Researcher: This site, on a PII-like signaling protein from unclassified Parabacteroides, mixes charged helical side chains with nonpolar patches and exposed backbone. How does a nanobody satisfy the polar groups while covering the greasy ones?

Target sequence: MRTIRIYFEYGTKAGGLTRWQRAWNNRLANRLMKRCKEAGLQQVIFFNVEAGYLNGQAIQWGISEIPSPRKPQCLEITDTADNISTFLKTAKQLLENTRIIAVEKQEIIELSNL

Starting nanobody: QVQLQESGGGLVQAGGSLRLSCAVSGSISSIYRMDWYRQAPGKQRELVASLSSIGRTNYADSVKGRFTITRDNAKNTVYLQMNSLKPEDTAVYYCHAIYFDDDDDDDEYHYWGQGTQVTVSS

This is the structural model for those sequences.
Amino acid sequence: MRTIRIYFEYGTKAGGLTRWQRAWNNRLANRLMKRCKEAGLQQVIFFNVEAGYLNGQAIQWGISEIPSPRKPQCLEITDTADNISTFLKTAKQLLENTRIIAVEKQEIIELSNL
Amino acid sequence: QVQLQESGGGLVQAGGSLRLSCAVSGSISSIYRMDWYRQAPGKQRELVASLSSIGRTNYADSVKGRFTITRDNAKNTVYLQMNSLKPEDTAVYYCHAIYFDDDDDDDEYHYWGQGTQVTVSS
């Protein structure tokens, strides 16, 4: 089993929309979540970020009802390495402006084996 | 942007086998799920088998153990191997794909083939 974390900014745009539709349409997180679900990935969790920053940018605080375009977002995927690799290849174009970090040294603890 | 063409239907005796094919044209790398549905006269279309982009399969209870969905990426083709056919399997079988367009807004598209008739005689 492998876990990856996909980091991106809240304001990462969906392509092909007018300016108004982009403001209304959902963010990269929603687009990735839909693709993960239809690809059949075993576990996908979106983390709601209270505060943080990416790429050494200024701190983004979560005190506003309207998130900053630079507010960090994180989507975590857990599946086999092969399944994750296949998904990343399929979704490669959508992931171009993201940072993907593999989480190392993990194991699943099966209560039935204890 | 994606077109689906079924083939392989026909008339078969109960207990026989058929293999349906669904040829895919266009960008198959952006297809996240391929399905087979069927529709008997006077009935609603029902899901028969699914194959996700990572290789996960799901089957309707009525066909488990008899039908197998597979994909040949080199030929851009999805298959439904149907064994131990029964008269109640008689239907038009449809290929279906879920495609996501990374360059468009949102982005989830459903494509359907024209269907292929399967008739199982007793």
């Amino acid at each position: 089993m492998r876990t990856i974390r996909i980091y991106f900014e809240y304001g990462t745009k969906a392509g092909g929309l007018t300016r108004w539709q982009r403001a209304w349409n959902n963010r990269l997180a929603n687009r990735l979540m839909k693709r993960c679900k239809e690809a059949g990935l075993q576990q996908v969790i979106f983390f709601n970020v209270e505060a943080g920053y990416l790429n050494g940018q200024a701190i983004q605080w979560g005190i506003s009802e309207i998130p900053s375009p630079r507010k960090p977002q994180c989507l975590e995927i857990t599946d086999t390495a092969d399944n994750i690799s296949t998904f990343l290849k399929t979704a490669k174009q959508l992931l171009e402006n993201t940072r993907i970090i593999a989480v190392e040294k993990q194991e699943i603890i099966e209560l039935s084996n204890l | 942007q994606v077109q689906l063409q079924e083939s392989g239907g026909g008339l078969v005796q109960a207990g026989g086998s058929l293999r349906l094919s669904c040829a895919v044209s266009g960008s198959i790398s952006s297809i996240y799920r391929m399905d087979w549905y069927r529709q008997a006269p006077g009935k609603q279309r029902e899901l028969v088998a699914s194959l996700s982009s990572i290789g996960r399969t799901n089957y309707a209870d009525s066909v488990k153990g008899r039908f197998t969905i597979t994909r040949d990426n080199a030929k851009n083709t999805v298959y439904l191997q149907m064994n131990s056919l029964k008269p109640e399997d008689t239907a038009v079988y449809y290929c279906h794909a879920i495609y996501f367009d990374d360059d468009d807004d949102d982005d989830e598209y459903h494509y359907w083939g024209q269907g292929t008739q399967v008739t199982v005689s007793s």

Modeller: All structures and binding outcomes here are computed, with no measured affinities behind them. Numbering is sequential along each chain, not by an antibody scheme.

Initially, the binder's CDR1 rests against the target's helices, CDR2 reaches target Ala39 and Gly40, and an acidic CDR3 faces target Arg31 and Arg35. The best design so far is the incumbent, and each candidate is made from it and compared with it.

Researcher: What does S29F+S52R+I54A+D102E do?

Modeller: It is predicted to bind far worse, with no reliable pose. Binder Ser52 originally hydrogen-bonds to the backbone of target Ala39, and Ile54 covers the patch alongside. Arginine may crowd the first spot and alanine underfill the second, but these effects cannot be separated from the other edits.

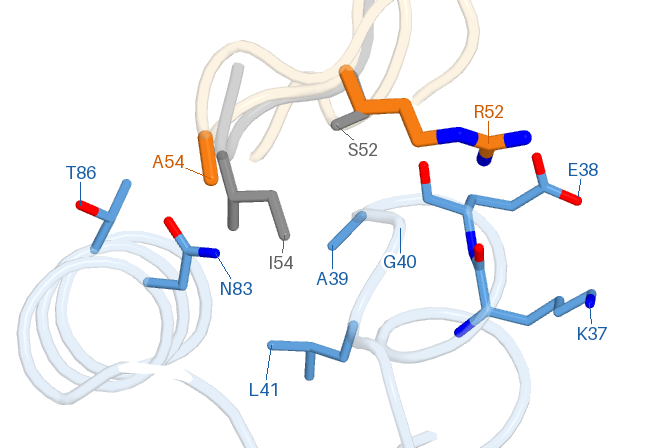
I54A and S52R, overlaid on the starting pose near target Ala39, Gly40 and Leu41, with old side chains gray, new ones orange and target residues blue. The close-ups each come from a single predicted structure, whose polar contacts are dashed; the discussion ignores those that don't recur across predictions.

Researcher: And S52T+I98V+D103N?

Modeller: A predicted gain, and this becomes the incumbent. The contacts persist: binder Thr52 hydrogen-bonds to target Ala39, Val98 lies against target Glu38, and Asn103 hydrogen-bonds to target Gln93. Each edit preserves the chemistry its contact needs, but nothing shows which one helps.

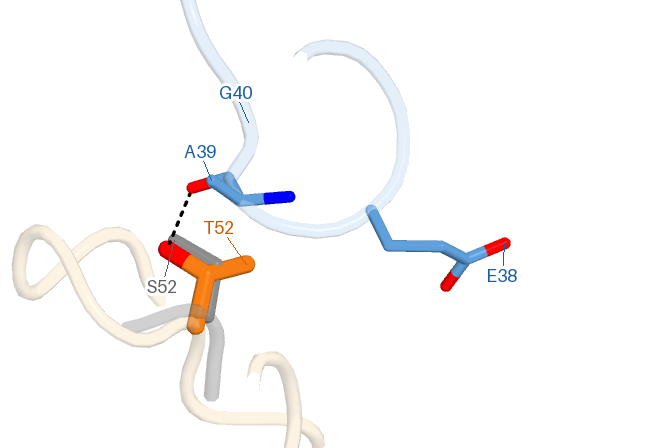
S52T beside target Glu38, Ala39 and Gly40.

Researcher: What about I54V?

Modeller: It is predicted to be neutral, so isoleucine stays. The shorter binder side chain gives up target Leu41, Thr86 and Phe87, while its backbone gains a hydrogen bond to target Ala39. Binder Thr52 also meets target Gly40, so closer approach may offset the lost coverage.

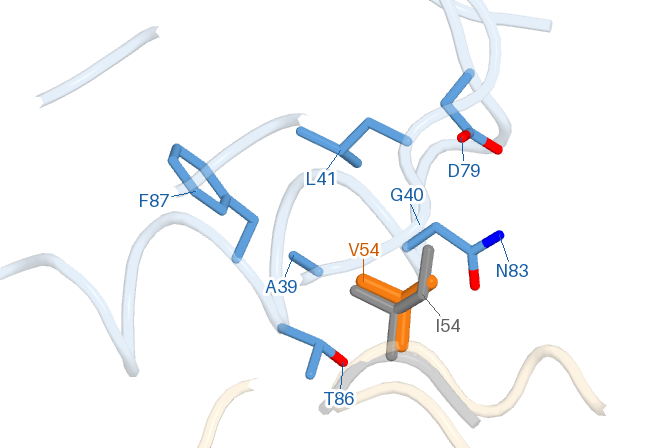
I54V among target Ala39, Leu41, Asn83, Thr86 and Phe87.

Researcher: How does Y32A+S53D+F100L fare?

Modeller: The predicted loss is large, and the pose becomes uncertain. In the incumbent, binder Tyr32 spans target Arg35, Glu38, Ala39, Phe87 and Thr90, while Phe100 lies along target Lys34, Arg35 and Glu38. Rings can cover the carbon stems of charged residues, so removing both plausibly costs packing. The new charge at binder position 53 may also matter.

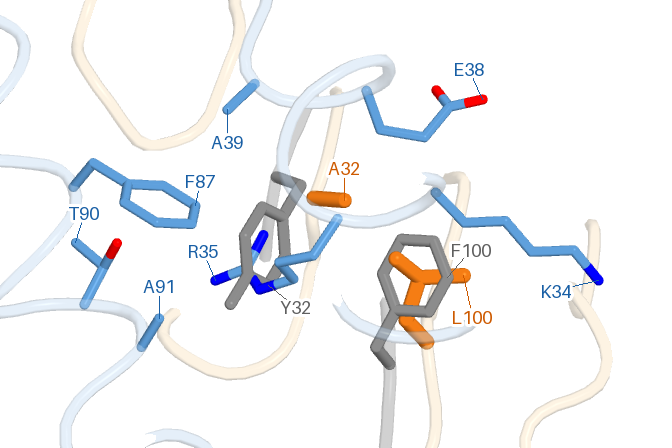
Y32A and F100L facing target Lys34, Arg35, Glu38 and Phe87.

Researcher: And T52I?

Modeller: This candidate is predicted to bind far worse and has no dependable pose. Isoleucine is branched like threonine, but bigger and unable to hydrogen-bond through its side chain to target Ala39. Since serine and threonine both make that bond, I infer that this CDR2 position needs a small hydroxyl-bearing residue.

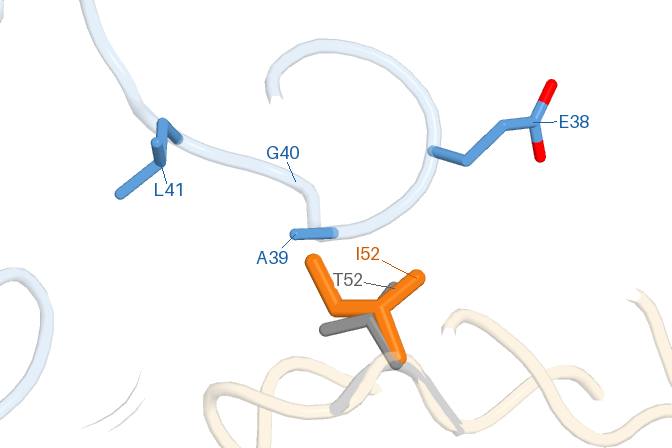
T52I, overlaid on the earlier pose near target Glu38, Ala39 and Gly40.

Researcher: What happens with S29Q+Y32G+S53V+R56N?

Modeller: A large predicted loss, without a credible pose. Binder Ser29 and Ser53 only graze the target, whereas Tyr32 packs broadly and Arg56 forms a salt bridge with target Asp79. Those last positions are the likelier causes, though neither is isolated here.

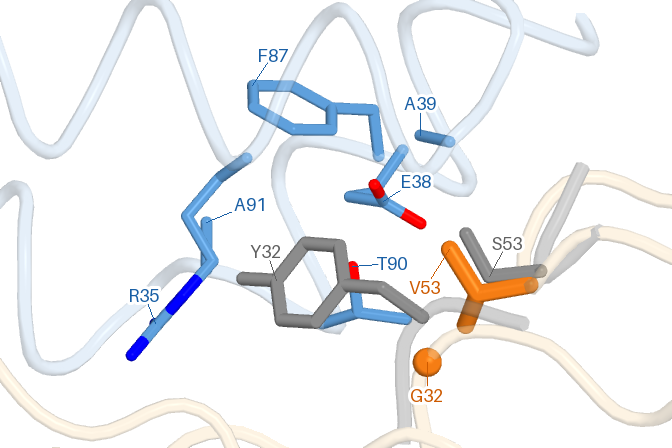
Y32G and S53V near target Arg35, Ala39, Phe87 and Thr90.

Researcher: What about R56H?

Modeller: It is predicted to bind worse. Binder Arg56 hydrogen-bonds to the backbone of target Gly40, leans on Gln42 and pairs with Asp79, whereas histidine keeps no stable contact. Being shorter and mostly uncharged, it probably lacks both the reach and the attraction.

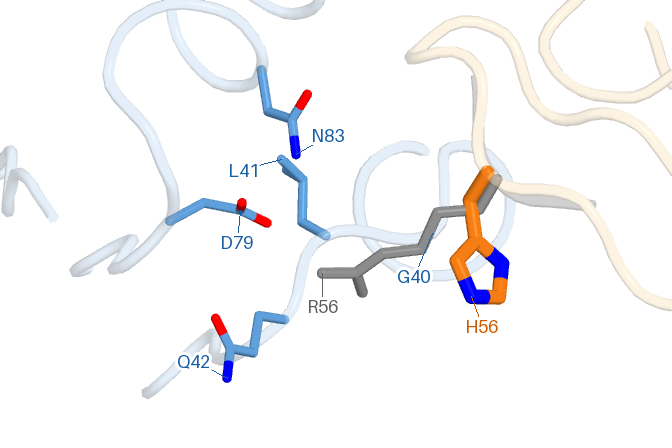
R56H near target Gly40, Gln42 and Asp79.

Researcher: And D104V?

Modeller: This edit is predicted to be beneficial and joins the incumbent. Binder position 104 keeps its backbone hydrogen bond to target Arg31, and the gains appear around it. Binder Asn103 makes a backbone hydrogen bond with target Gly16, while binder Asp105 and Asp107 gain salt bridges to target Arg31 and Lys34, respectively. Removing an unpaired charge from this acidic run may let the loop settle more favorably.

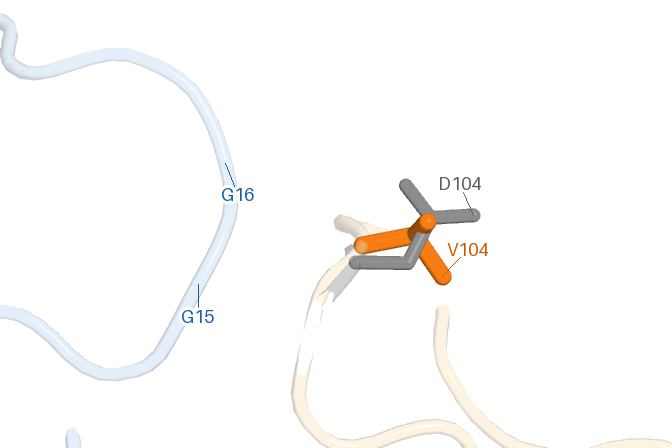
D104V beside target Gly15 and Gly16.

Researcher: What does R56N do alone?

Modeller: It is predicted to be strongly deleterious, leaving the pose unresolved. Asparagine can donate hydrogen bonds, but is short and cannot replace the salt bridge to target Asp79. Together with the histidine result, this suggests that length and positive charge matter at binder position 56.

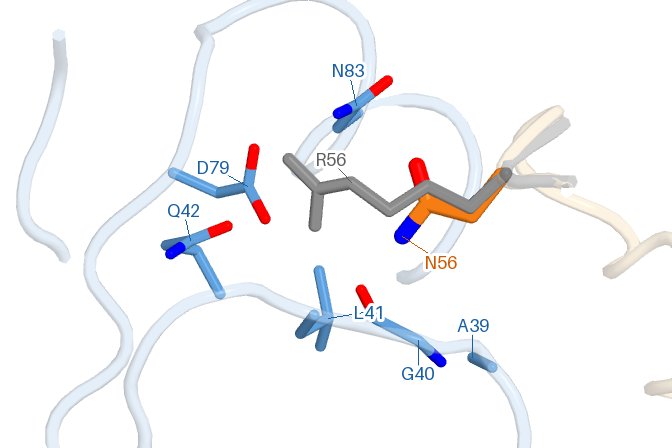
R56N, overlaid on the earlier pose near target Gly40, Gln42 and Asp79.

Researcher: And D102E?

Modeller: It is predicted to bind far worse. Yet binder Glu102 keeps the salt bridge to target Arg35, adds a backbone hydrogen bond to target Arg31 and touches Gln93. Binder Asn103 does lose its bond to target Gly16, so the longer side chain may shift the loop, but the contacts do not explain so large a drop.

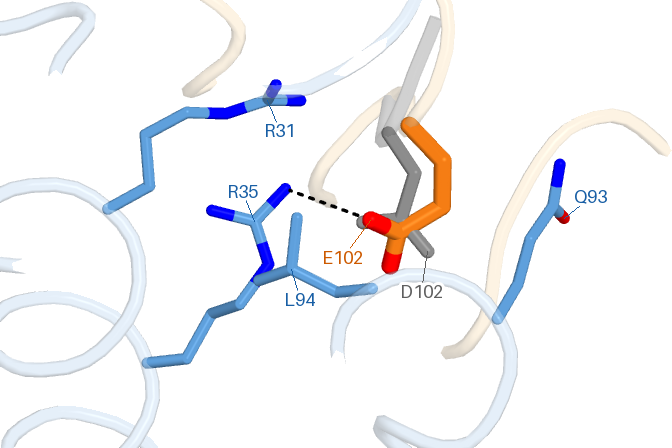
D102E among target Arg31, Arg35, Gln93 and Leu94.

Researcher: How about I54V+E108R+Y109D?

Modeller: The combination is a predicted loss. Binder Glu108 sits near the like charge of target Glu38, and arginine removes that repulsion but finds no lasting partner. Binder Asp109 now pairs with target Lys34, while binder Asp107 loses that salt bridge and its packing against target Arg31. The bond to target Gly16 also goes, and binder Val54 covers less surface. The new ion pair may merely displace an existing one.

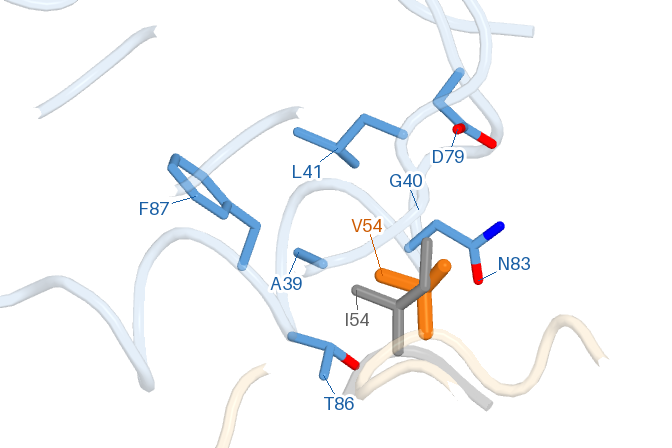
I54V near target Ala39, Gly40, Asn83 and Phe87.

Researcher: What of Y32G+I54V+V98P+D106T?

Modeller: It is predicted to be strongly deleterious, and no convincing pose emerges. Glycine strips away the binder's Tyr32 ring, and proline may distort the base of CDR3, where Val98 meets target Glu38. Binder Asp106 only brushes the target, and I54V alone is predicted to be neutral on an earlier incumbent, but the cause remains open.

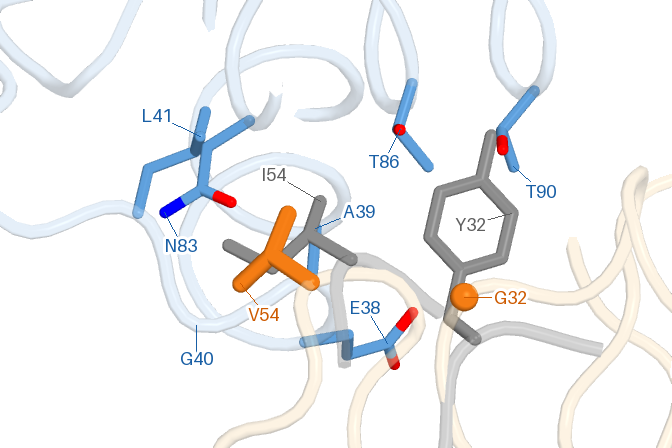
I54V and Y32G near target Glu38, Ala39, Asn83 and Thr90.

Researcher: And Y32F+I54A+F100Y+V104D?

Modeller: Here the predicted loss is large, with the binder's placement uncertain. Both aromatic positions keep a ring, but alanine shrinks the CDR2 surface facing target Leu41, Thr86 and Phe87, and V104D reverses an edit predicted to help. The aromatic swaps therefore cannot be judged individually.

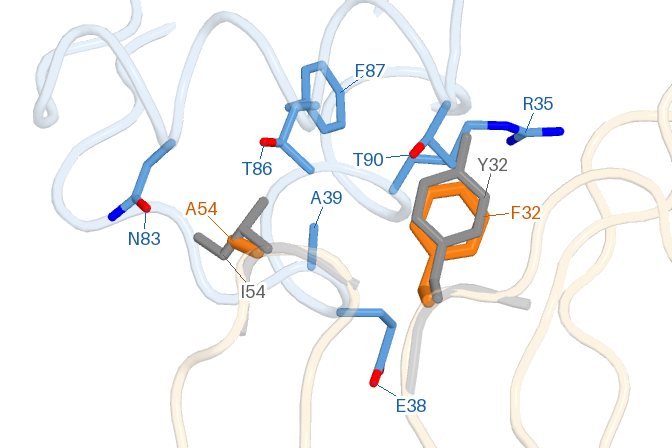
Y32F and I54A, overlaid on the earlier pose near target Arg35, Ala39, Thr86 and Phe87.

Researcher: What about Y32V+F100V+N103G+V104I?

Modeller: This candidate is predicted to bind far worse, with no trustworthy pose. Valines probably cannot cover the helical surface around target Arg35 and Glu38 as the binder's rings do. Glycine also removes the Asn103 side chain that meets target Gln93, and either change could contribute.

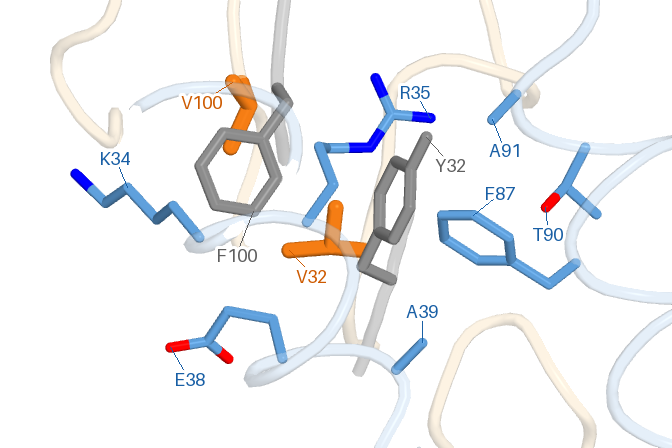
Y32V and F100V facing target Lys34, Arg35, Glu38 and Phe87.

Researcher: How does R56N+D102L+D107Y turn out?

Modeller: It brings a large predicted loss and no settled pose. Binder Asp102 pairs with target Arg35, and binder Asp107 with target Arg31, Lys34 and Arg35. Uncharged replacements cannot form those salt bridges. However, R56N alone is already predicted to be very damaging, so their own cost is unknown.

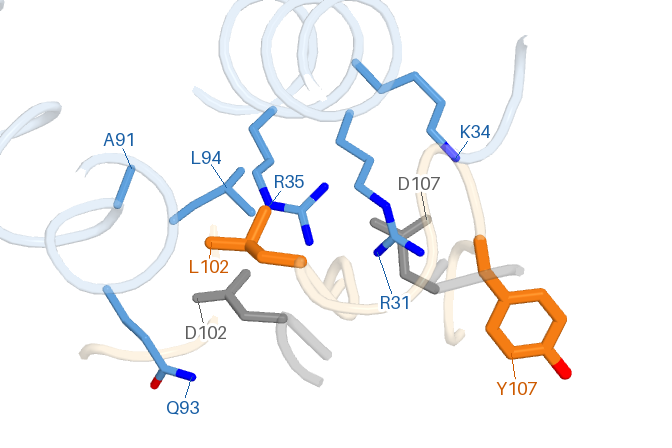
D102L and D107Y, overlaid on the earlier pose near target Arg31, Lys34 and Arg35.

Researcher: And E108R alone?

Modeller: It is predicted to bind far worse, and the pose is no longer reliable. Putting a positive charge near target Glu38 looks chemically sensible, so the old contact does not explain this. Nearby target Lys34 might repel an arginine that is poorly positioned.

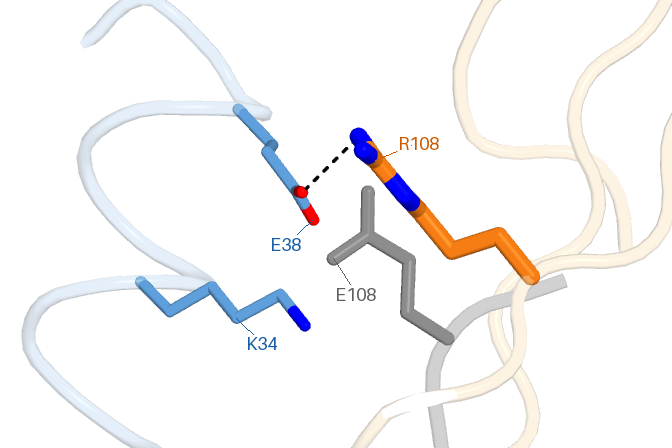
E108R near target Lys34 and Glu38.

Researcher: What does S30N+D105P+E108R+H110D do?

Modeller: It is predicted to bind better and becomes the incumbent. Binder Arg108 now forms a salt bridge with target Glu38. Binder Pro105 gives up aspartate's salt bridge to target Arg31 and its contact with Asn26, but hydrogen-bonds to Arg31 through its backbone. Binder Asn30 just skims target Thr90, binder Asp110 has no stable contact, and the bond to target Gly16 disappears. Proline may shape the loop so that arginine reaches its partner, but no edit can be credited individually.

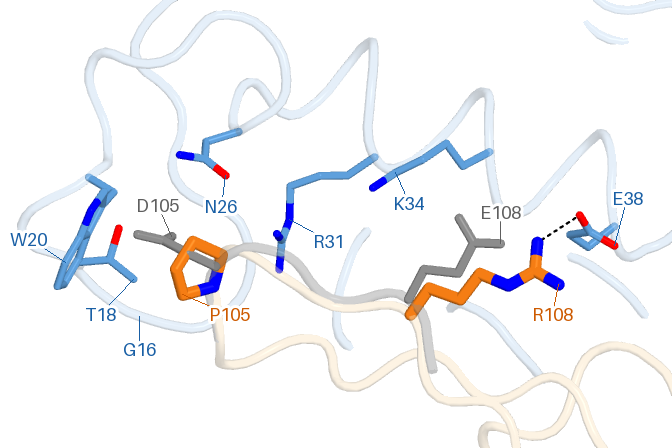
D105P and E108R near target Asn26, Arg31, Lys34 and Glu38.

Researcher: Which design comes out best overall?

Modeller: That last candidate, carrying S30N+S52T+I98V+D103N+D104V+D105P+E108R+H110D. It has a confidently modelled interface and is predicted to bind far better than the start.

Final nanobody: QVQLQESGGGLVQAGGSLRLSCAVSGSISNIYRMDWYRQAPGKQRELVASLTSIGRTNYADSVKGRFTITRDNAKNTVYLQMNSLKPEDTAVYYCHAVYFDDNVPDDRYDYWGQGTQVTVSS

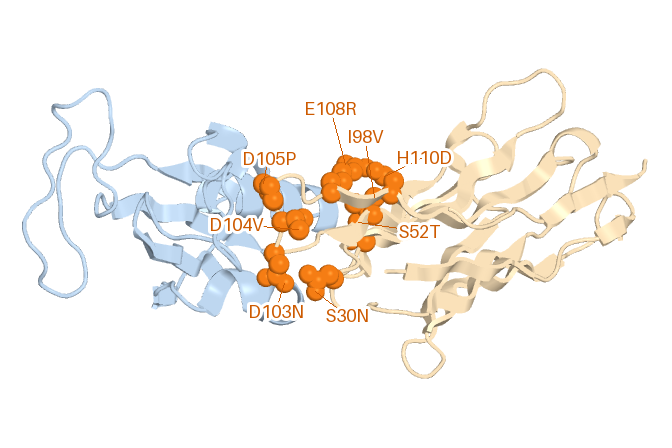
The final complex, with the target pale blue, the binder pale orange and side chains that differ from the start as orange spheres.

Researcher: So what does this target want from a binder?

Modeller: In CDR2, the predictions favor a small hydroxyl residue at position 52 for the backbone of target Ala39, isoleucine or valine at 54, and arginine at 56 for target Gly40 and Asp79. They also support keeping binder Tyr32 and Phe100 over the helices, although neither is edited alone. The binder's Arg33 pairs with target Glu38 but is never varied.

In CDR3, they favor aspartates at 102 and 107 facing the target's basic patch, and valine over aspartate at 104. Arginine at 108 suits target Glu38 only with the right accompanying edits. They disfavor bulky or nonpolar residues at binder position 52, shorter neutral ones at 56, glutamate at 102, and reversing the charge at 108 without regard to the surrounding loop.